# Design review: an antibody Fv against a halobacterial cupin

The target is a cupin domain-containing protein from Halobacteria. The Fv sits on a surface of strands and loops that mixes charged side chains with small hydrophobic patches.

Target sequence: MDGITVTTQAELEEPDRTVDVSRQVVFETEDTIMIQSRVAGGVTTRWHHNGDRHVYGYVVKGHAILEYGPTGDASIDLDAGDFVYVPPQTIRRVVNPTDEDWTIVISFIGSGPPAVSVDGPQSEVE

Starting Fv: VH: EVQLVQSGAEVKKPGASVKVSCKASGYTFTKHDIHWVRQAPGQGLEWIGGINAKYGITVYRRKFQGRVTMTADTSTSTVYMELSSLRSEDTAVYYCARESDREGFDVWGQGTLVTVSS VL: DVQVTQSPSSLSASVGDRVTITCRSSQSVSDEYGYDDLSWYLHKPGKAPQLLIYEASNRASGVPDRFSGSGSGTDFTLTISSLQPEDFATYYCMQSLNKPKTFGQGTKVEIK

Computed backbone of the complex, before any changes:
Amino acid sequence: MDGITVTTQAELEEPDRTVDVSRQVVFETEDTIMIQSRVAGGVTTRWHHNGDRHVYGYVVKGHAILEYGPTGDASIDLDAGDFVYVPPQTIRRVVNPTDEDWTIVISFIGSGPPAVSVDGPQSEVE
Amino acid sequence: EVQLVQSGAEVKKPGASVKVSCKASGYTFTKHDIHWVRQAPGQGLEWIGGINAKYGITVYRRKFQGRVTMTADTSTSTVYMELSSLRSEDTAVYYCARESDREGFDVWGQGTLVTVSS
Amino acid sequence: DVQVTQSPSSLSASVGDRVTITCRSSQSVSDEYGYDDLSWYLHKPGKAPQLLIYEASNRASGVPDRFSGSGSGTDFTLTISSLQPEDFATYYCMQSLNKPKTFGQGTKVEIK
């Protein structure tokens, strides 16, 4: 029985700047988890996928590279102001090549774990 | 076969610089970060910093900031670590190590002894 | 910096013994995915360190199943179920969630 709820930036805890990726849960409902995620400068995240959930994101600030595809060779830039959709079961990782934070608001829609770490896109053939 | 092969031992005087190379083979060089770890005599392992091989992005432990430089040469699949203003306490074996996709350092170089003495 | 403390600093054991080494971090090393960014290494003089365990409990490729890791959050354990002659070495844990990445001080396992 949820009425209108607002969470302000001031109400969120400051992210731990010593970790590679920090997240602040903004809202959680039956089928939705909304977070604000921060990827520190110089970081490459783990390879992961989103299970059965659909992912909708909005980049608040910074620049990052999303790496994906069967060999991990595909990439796309994610910049402040961009909107992102990631379908279920999509293996990807984020690289922040800058020395500034990259911040994205993400909603995970569906059920199950919102992120599952994996060994990578597999098959790095020389 | 995944391998990291480092340059040979160095003897340096205090105040000099040393540059250690780490040549990677057997995998796609740009897919994994390379880190440097040292062990001084009688001491444990100490992380120095790391470099993203594809983009050249570096992170250094604060105590080395300003004295260490890491670079990557993708054409030769080689990472370099240069440590300047050497002191006697910099005497150590220096290792390069590859970061795996699941974290942890899964492949290590053979180590390079750097001796700093007058 | 996250402090990582191993216990004991050294131990003496015989071939066939069960050996347990603990690693405690000053703060949680669990990441945003629920995985613990703690790894264990074996190091012998004159050789490169060898990864034994990643993500607290996963054996690295080629590591014998007598090695196991357990724990979560701040408290972690490496167990060697039946010590072999080649297992006499120094063991390190490392946390990699927080910068700087930090190793425990090491645990030397010596022959009794």

Numbering is sequential along each chain. Binder residues carry a VH or VL prefix, and target residues have none. All structures and binding outcomes here come from prediction rather than experiment.

At the start, VL D31, VL D37 and VL E55 form salt bridges with R46. CDR-H2 covers G42, T44, E67 and V95, CDR-H3 reaches W47 and D119, and CDR-L3 runs along T18 to D20. Each step modifies the baseline, the best design so far.

## 1. VH N52L

VH N52L, in CDR-H2, is predicted to be tolerated, and the baseline stands. Asparagine hydrogen-bonds to T44, whereas the similarly sized, nonpolar leucine only grazes T44 and V95. That hydrogen bond appears dispensable.

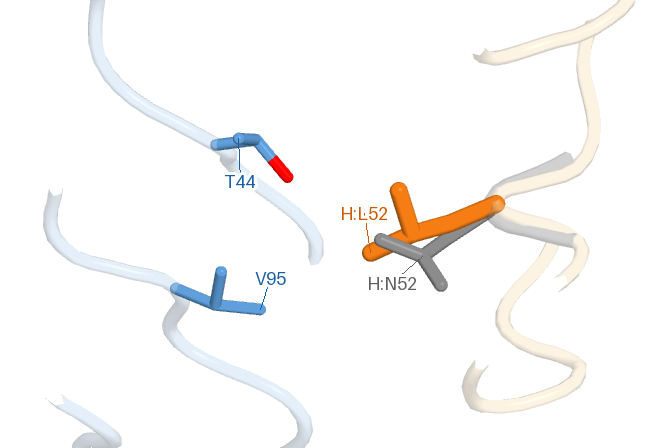
VH N52L beside T44 and V95, with the old side chain gray, the new one orange and target residues blue. In every panel, a dashed line is a polar contact in that particular model; a bond that most other predictions lack is treated as absent in the text.

## 2. VH E103R and VL K99N

Together, VH E103R in CDR-H3 and VL K99N in CDR-L3 leave predicted binding about level and are not kept. The glutamate lies against R46, while its replacement forms a salt bridge with D119 as VH R102 loses its own. In VL, lysine's salt bridge to D20 and backbone pairing with T18 give way to a backbone hydrogen bond with D20. Gains and losses may cancel.

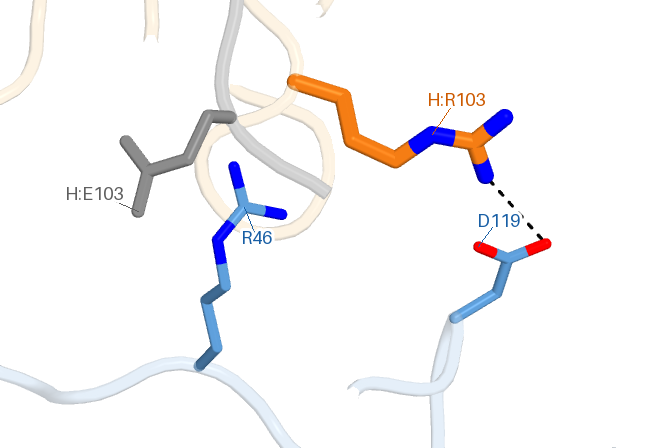
VH E103R with R46 and D119.

## 3. VH K31S and VH E103G

The pairing of VH K31S in CDR-H1 with VH E103G is predicted to be tolerated, leaving the baseline unchanged. Serine gives up hydrogen bonds to the T71 backbone and R93, and glycine retains little contact with R46. Neither long side chain seems essential.

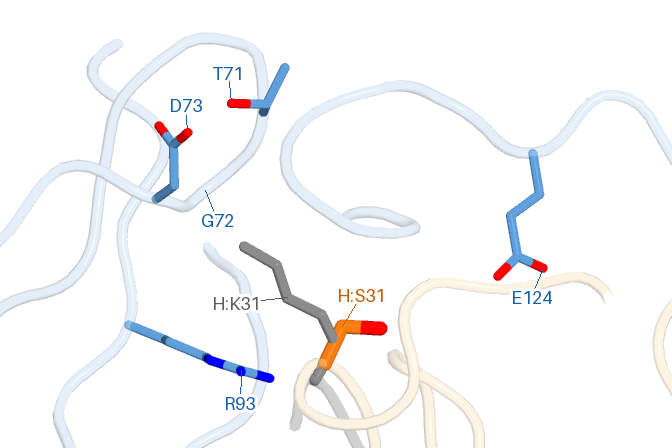
VH K31S near T71, D73 and R93.

## 4. VL L97G

VL L97G, in CDR-L3, gives a comparable predicted binder and is set aside. Leucine's hydrophobic contact with V19 largely disappears, and VL K99 loses its salt bridge to D20. This part of the interface seems forgiving.

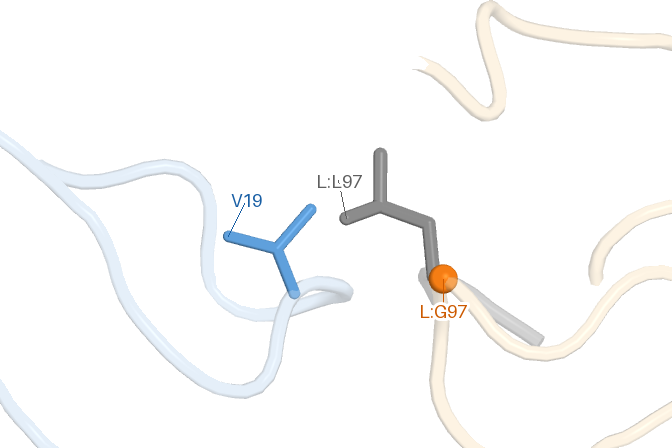
VL L97G next to V19.

## 5. VL Y33W

In CDR-L1, VL Y33W is predicted to be tolerated but is not adopted. Tyrosine rests against R46, H48 and A115 and hydrogen-bonds to H48. The larger tryptophan lies against R23, P114 and A115, apparently an even trade.

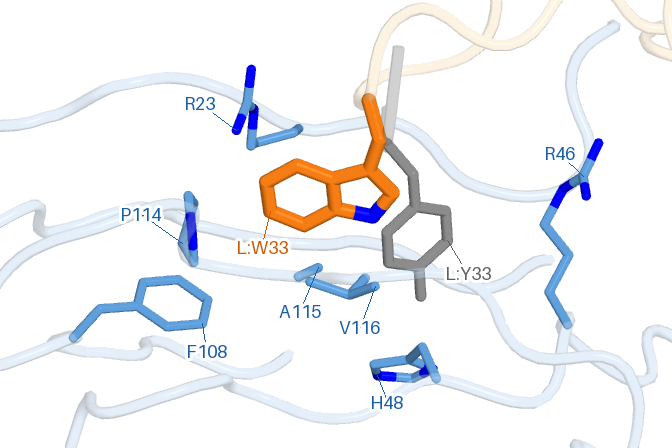
VL Y33W among R23, R46, H48, P114 and A115.

## 6. VH G26R

VH G26R, in CDR-H1, makes little predicted difference, so the baseline holds. Glycine has no stable target contact, and arginine only brushes E126 despite their opposite charges. Elsewhere, VH D101 loses contact with D119 and VH E103 with R46.

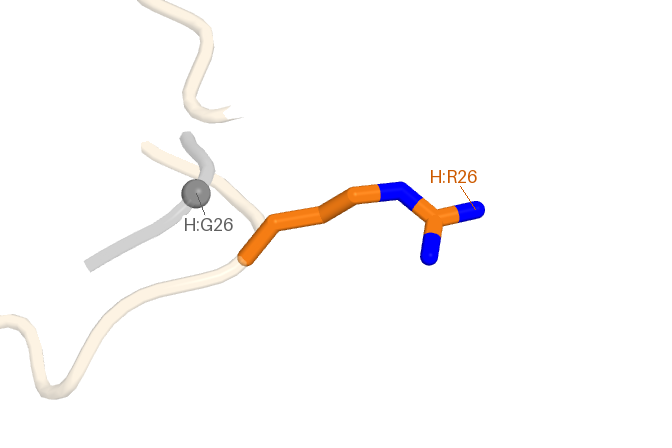
VH G26R, with no target residue near enough to show.

## 7. VH I57V

VH I57V, in CDR-H2, is predicted to be advantageous and enters the baseline. Both side chains sit against G42 and P97, valine with one carbon fewer. The contacts lost elsewhere are those also lost, without benefit, in step 6. A smaller branched residue may fit more easily, but the contacts do not explain the gain.

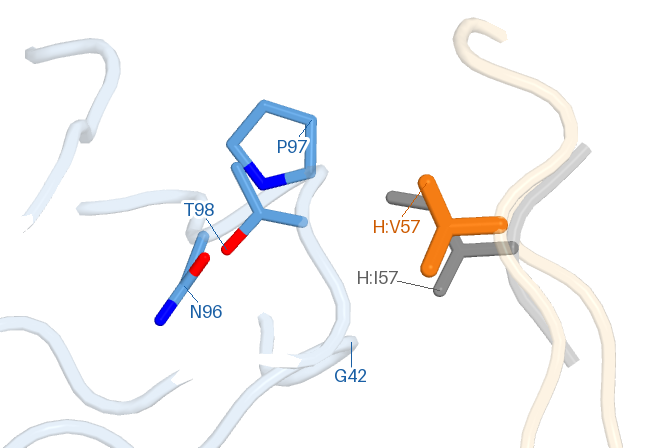
VH I57V beside G42 and P97.

## 8. VL E32F

Predicted binding is essentially unchanged by VL E32F in CDR-L1, and the baseline stays. Glutamate touches V21, while phenylalanine lies against R23. Exchanging a charge for a ring shifts the contact without evident benefit.

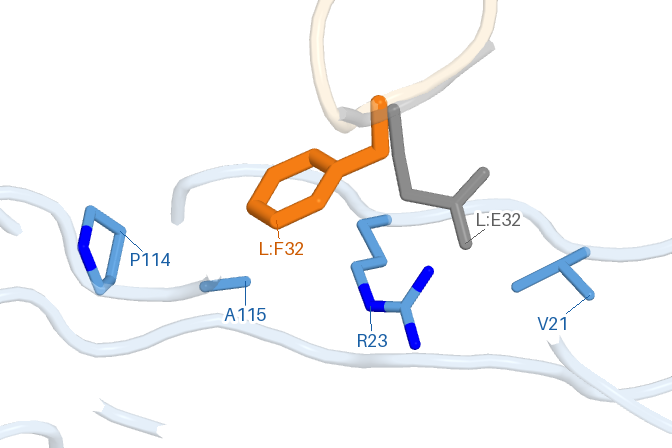
VL E32F near V21 and R23.

## 9. VL Y33N

VL Y33N is predicted to be tolerated and is not retained. Tyrosine's contacts with R46, H48, A115 and S117 are replaced by a hydrogen bond to R23. With step 5, this suggests that the position accepts quite different sizes and needs no ring.

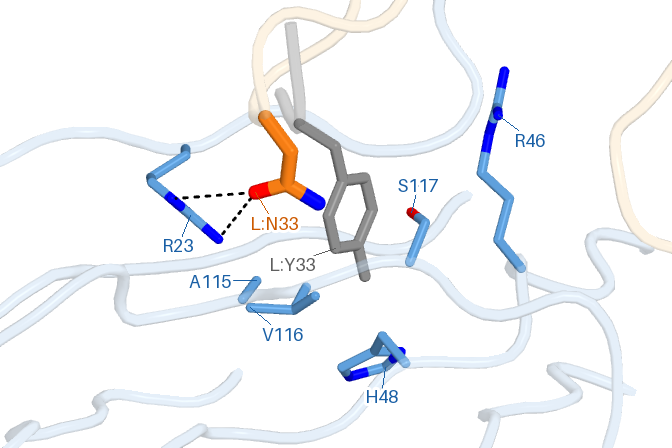
VL Y33N among R23, R46, H48, A115 and S117.

## 10. VL N98T

VL N98T, in CDR-L3, yields a similar predicted binder, and the baseline remains. Asparagine both touches and hydrogen-bonds to T18. The branched threonine loses that bond but contacts T18 and V19, which may compensate.

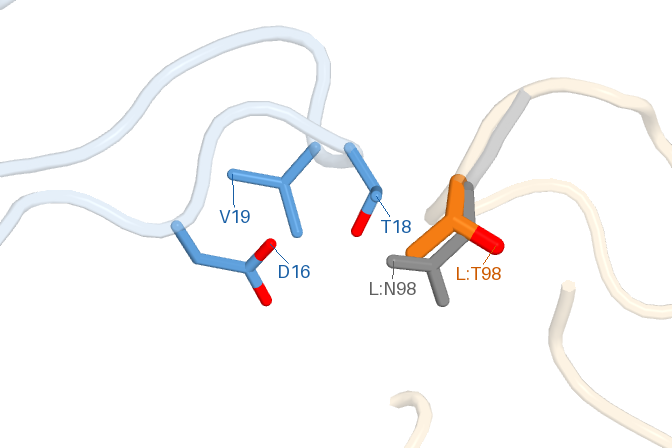
VL N98T with D16, T18 and V19.

## 11. VL N98S

VL N98S makes a better predicted binder and is carried forward. Serine stays against T18 without asparagine's hydrogen bond. Threonine also drops that bond, so its loss alone is an unlikely cause. A small, unbranched side chain may suit this target loop, though no new contact accounts for the result.

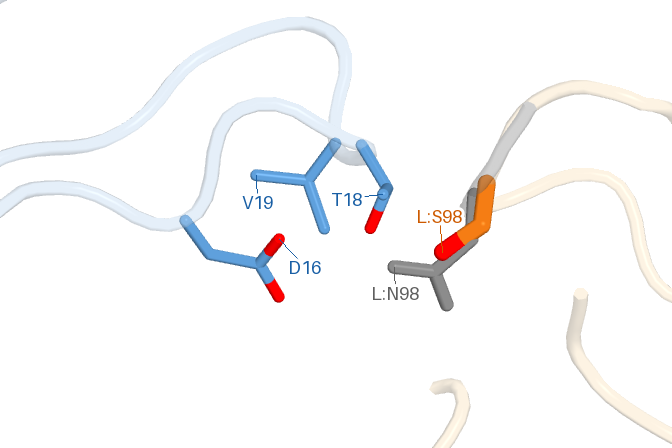
VL N98S with D16, T18 and V19.

## 12. VH G26D

VH G26D is predicted to be neutral and is left out. Glycine is marginally in reach of E126 in this baseline, and aspartate makes no lasting contact. Since neither charge matters here, the position appears peripheral.

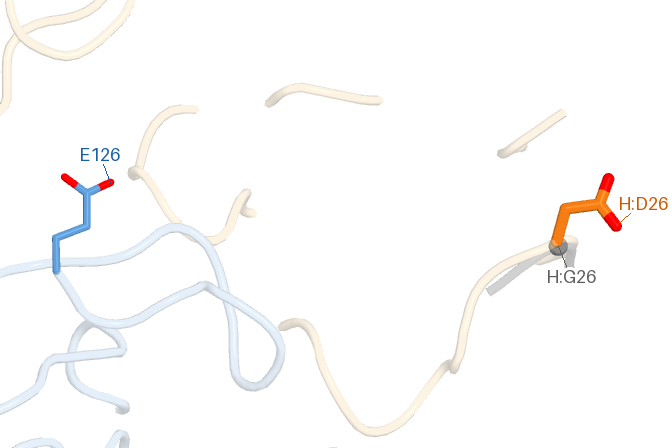
VH G26D near E126.

## 13. VH D101N

In CDR-H3, VH D101N is predicted to be tolerated, without displacing the baseline. Both residues lie against W47 and D119. The neutral amide gives up a salt bridge with R93 and gains a hydrogen bond to the D119 backbone, plausibly a balanced exchange.

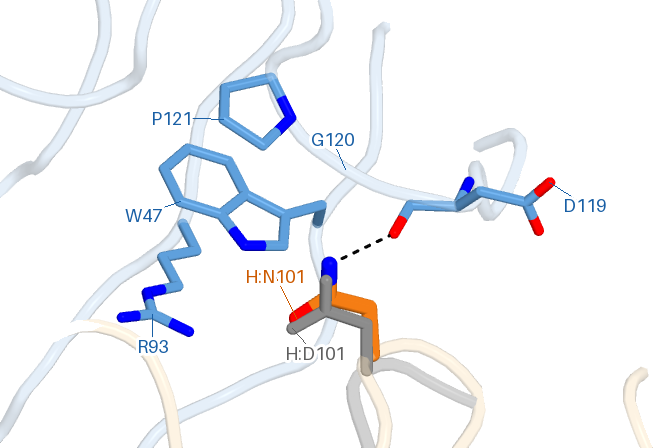
VH D101N among W47, R93 and D119.

## 14. VL E32F and VL K99R

Combined, VL E32F and VL K99R are predicted to be advantageous, and both join the baseline. Where glutamate touches V21 and R23, phenylalanine covers R23, V25 and I35, a partly hydrophobic strand surface suited to a ring. Arginine preserves lysine's salt bridge to D20 and backbone pairing with T18, and also hydrogen-bonds to the G41 backbone. CDR-H3 gains contacts with W47, S117 and G120.

VL E32F alone is neutral on an earlier baseline and VL K99R is never tried alone, so the credit belongs to the pair.

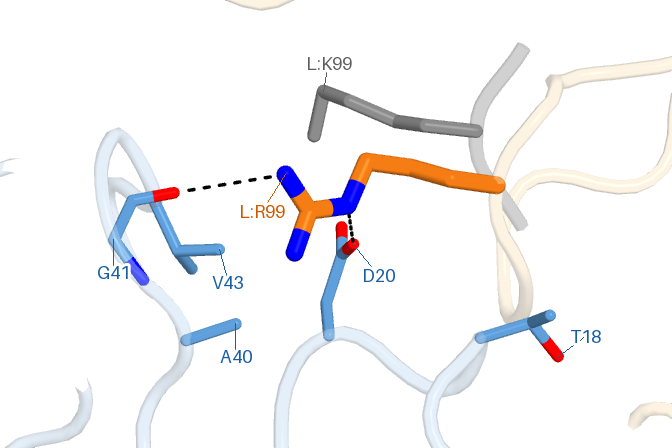
VL K99R with T18, D20 and G41.

## 15. VH N52Y

VH N52Y is predicted to be severely damaging and is rejected. Tyrosine trades the T44 hydrogen bond for bonds to E67 and R93 and contact with V95. Around it, VH D33 loses its hydrogen bond to T44, VH Y55 leaves P97 and VH V59 leaves G42. Because leucine forgoes the T44 bond harmlessly in step 1, the likelier cause is a bulky ring disturbing its neighbours.

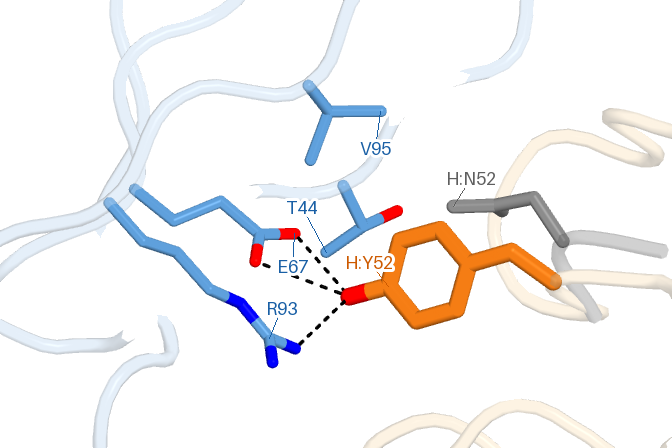
VH N52Y among T44, E67, R93 and V95.

## 16. VH D33P

VH D33P, in CDR-H1, gives a better predicted binder and is kept. Aspartate's hydrogen bond to T44 becomes nonpolar contact from the proline ring. VH Y55 gains contact with E67, while VH D101 loses a hydrogen bond to W47 and approaches the like-charged D119. Proline may help by stiffening the loop or removing a charge from the interface.

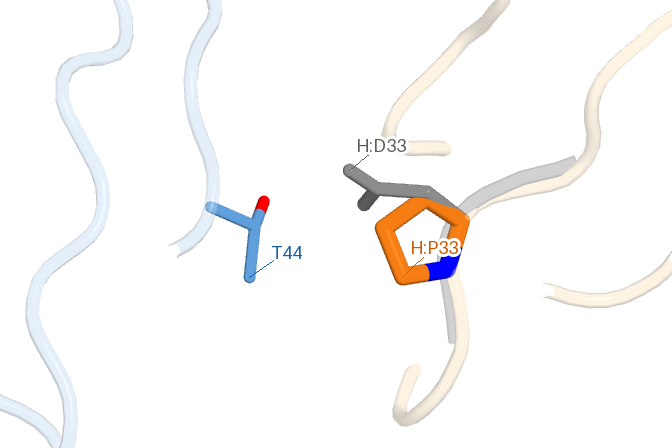
VH D33P beside T44.

## The resulting design

The best design overall is the baseline after step 16, a far better predicted binder than the start, with a confidently modelled interface. Its substitutions are VH D33P, VH I57V, VL E32F, VL N98S and VL K99R.

Final Fv: VH: EVQLVQSGAEVKKPGASVKVSCKASGYTFTKHPIHWVRQAPGQGLEWIGGINAKYGVTVYRRKFQGRVTMTADTSTSTVYMELSSLRSEDTAVYYCARESDREGFDVWGQGTLVTVSS VL: DVQVTQSPSSLSASVGDRVTITCRSSQSVSDFYGYDDLSWYLHKPGKAPQLLIYEASNRASGVPDRFSGSGSGTDFTLTISSLQPEDFATYYCMQSLSRPKTFGQGTKVEIK

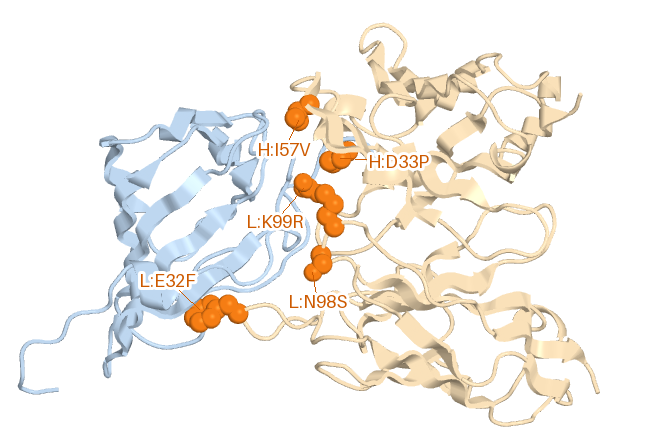
The final complex, with the target pale blue, the binder pale orange and side chains that differ from the start as orange spheres.

## What the target wants

The modelled interface surrounds R46 with the acidic VL D31, VL D37 and VL E55. It pairs the basic VH K54 with E67 and VH R102 with D119, and lays the aromatic VH Y55 across I65, V95 and P97. These binder positions are never varied, so their importance is inferred from contacts alone.

Around G42, T44 and P97, the predictions favor compact side chains: proline at VH 33, valine at VH 57 and something of asparagine's or leucine's size at VH 52. Beside T18, they favor serine at VL 98. They also favor phenylalanine at VL 32, over V25 and I35, in combination with arginine at VL 99, reaching D20 and G41.

VH 26, VH 31, VH 101, VH 103, VL 33 and VL 97 accept the substitutions tried without predicted gain. The change to avoid is a bulky ring such as tyrosine at VH 52, where new contacts appear to come at the expense of the surrounding fit.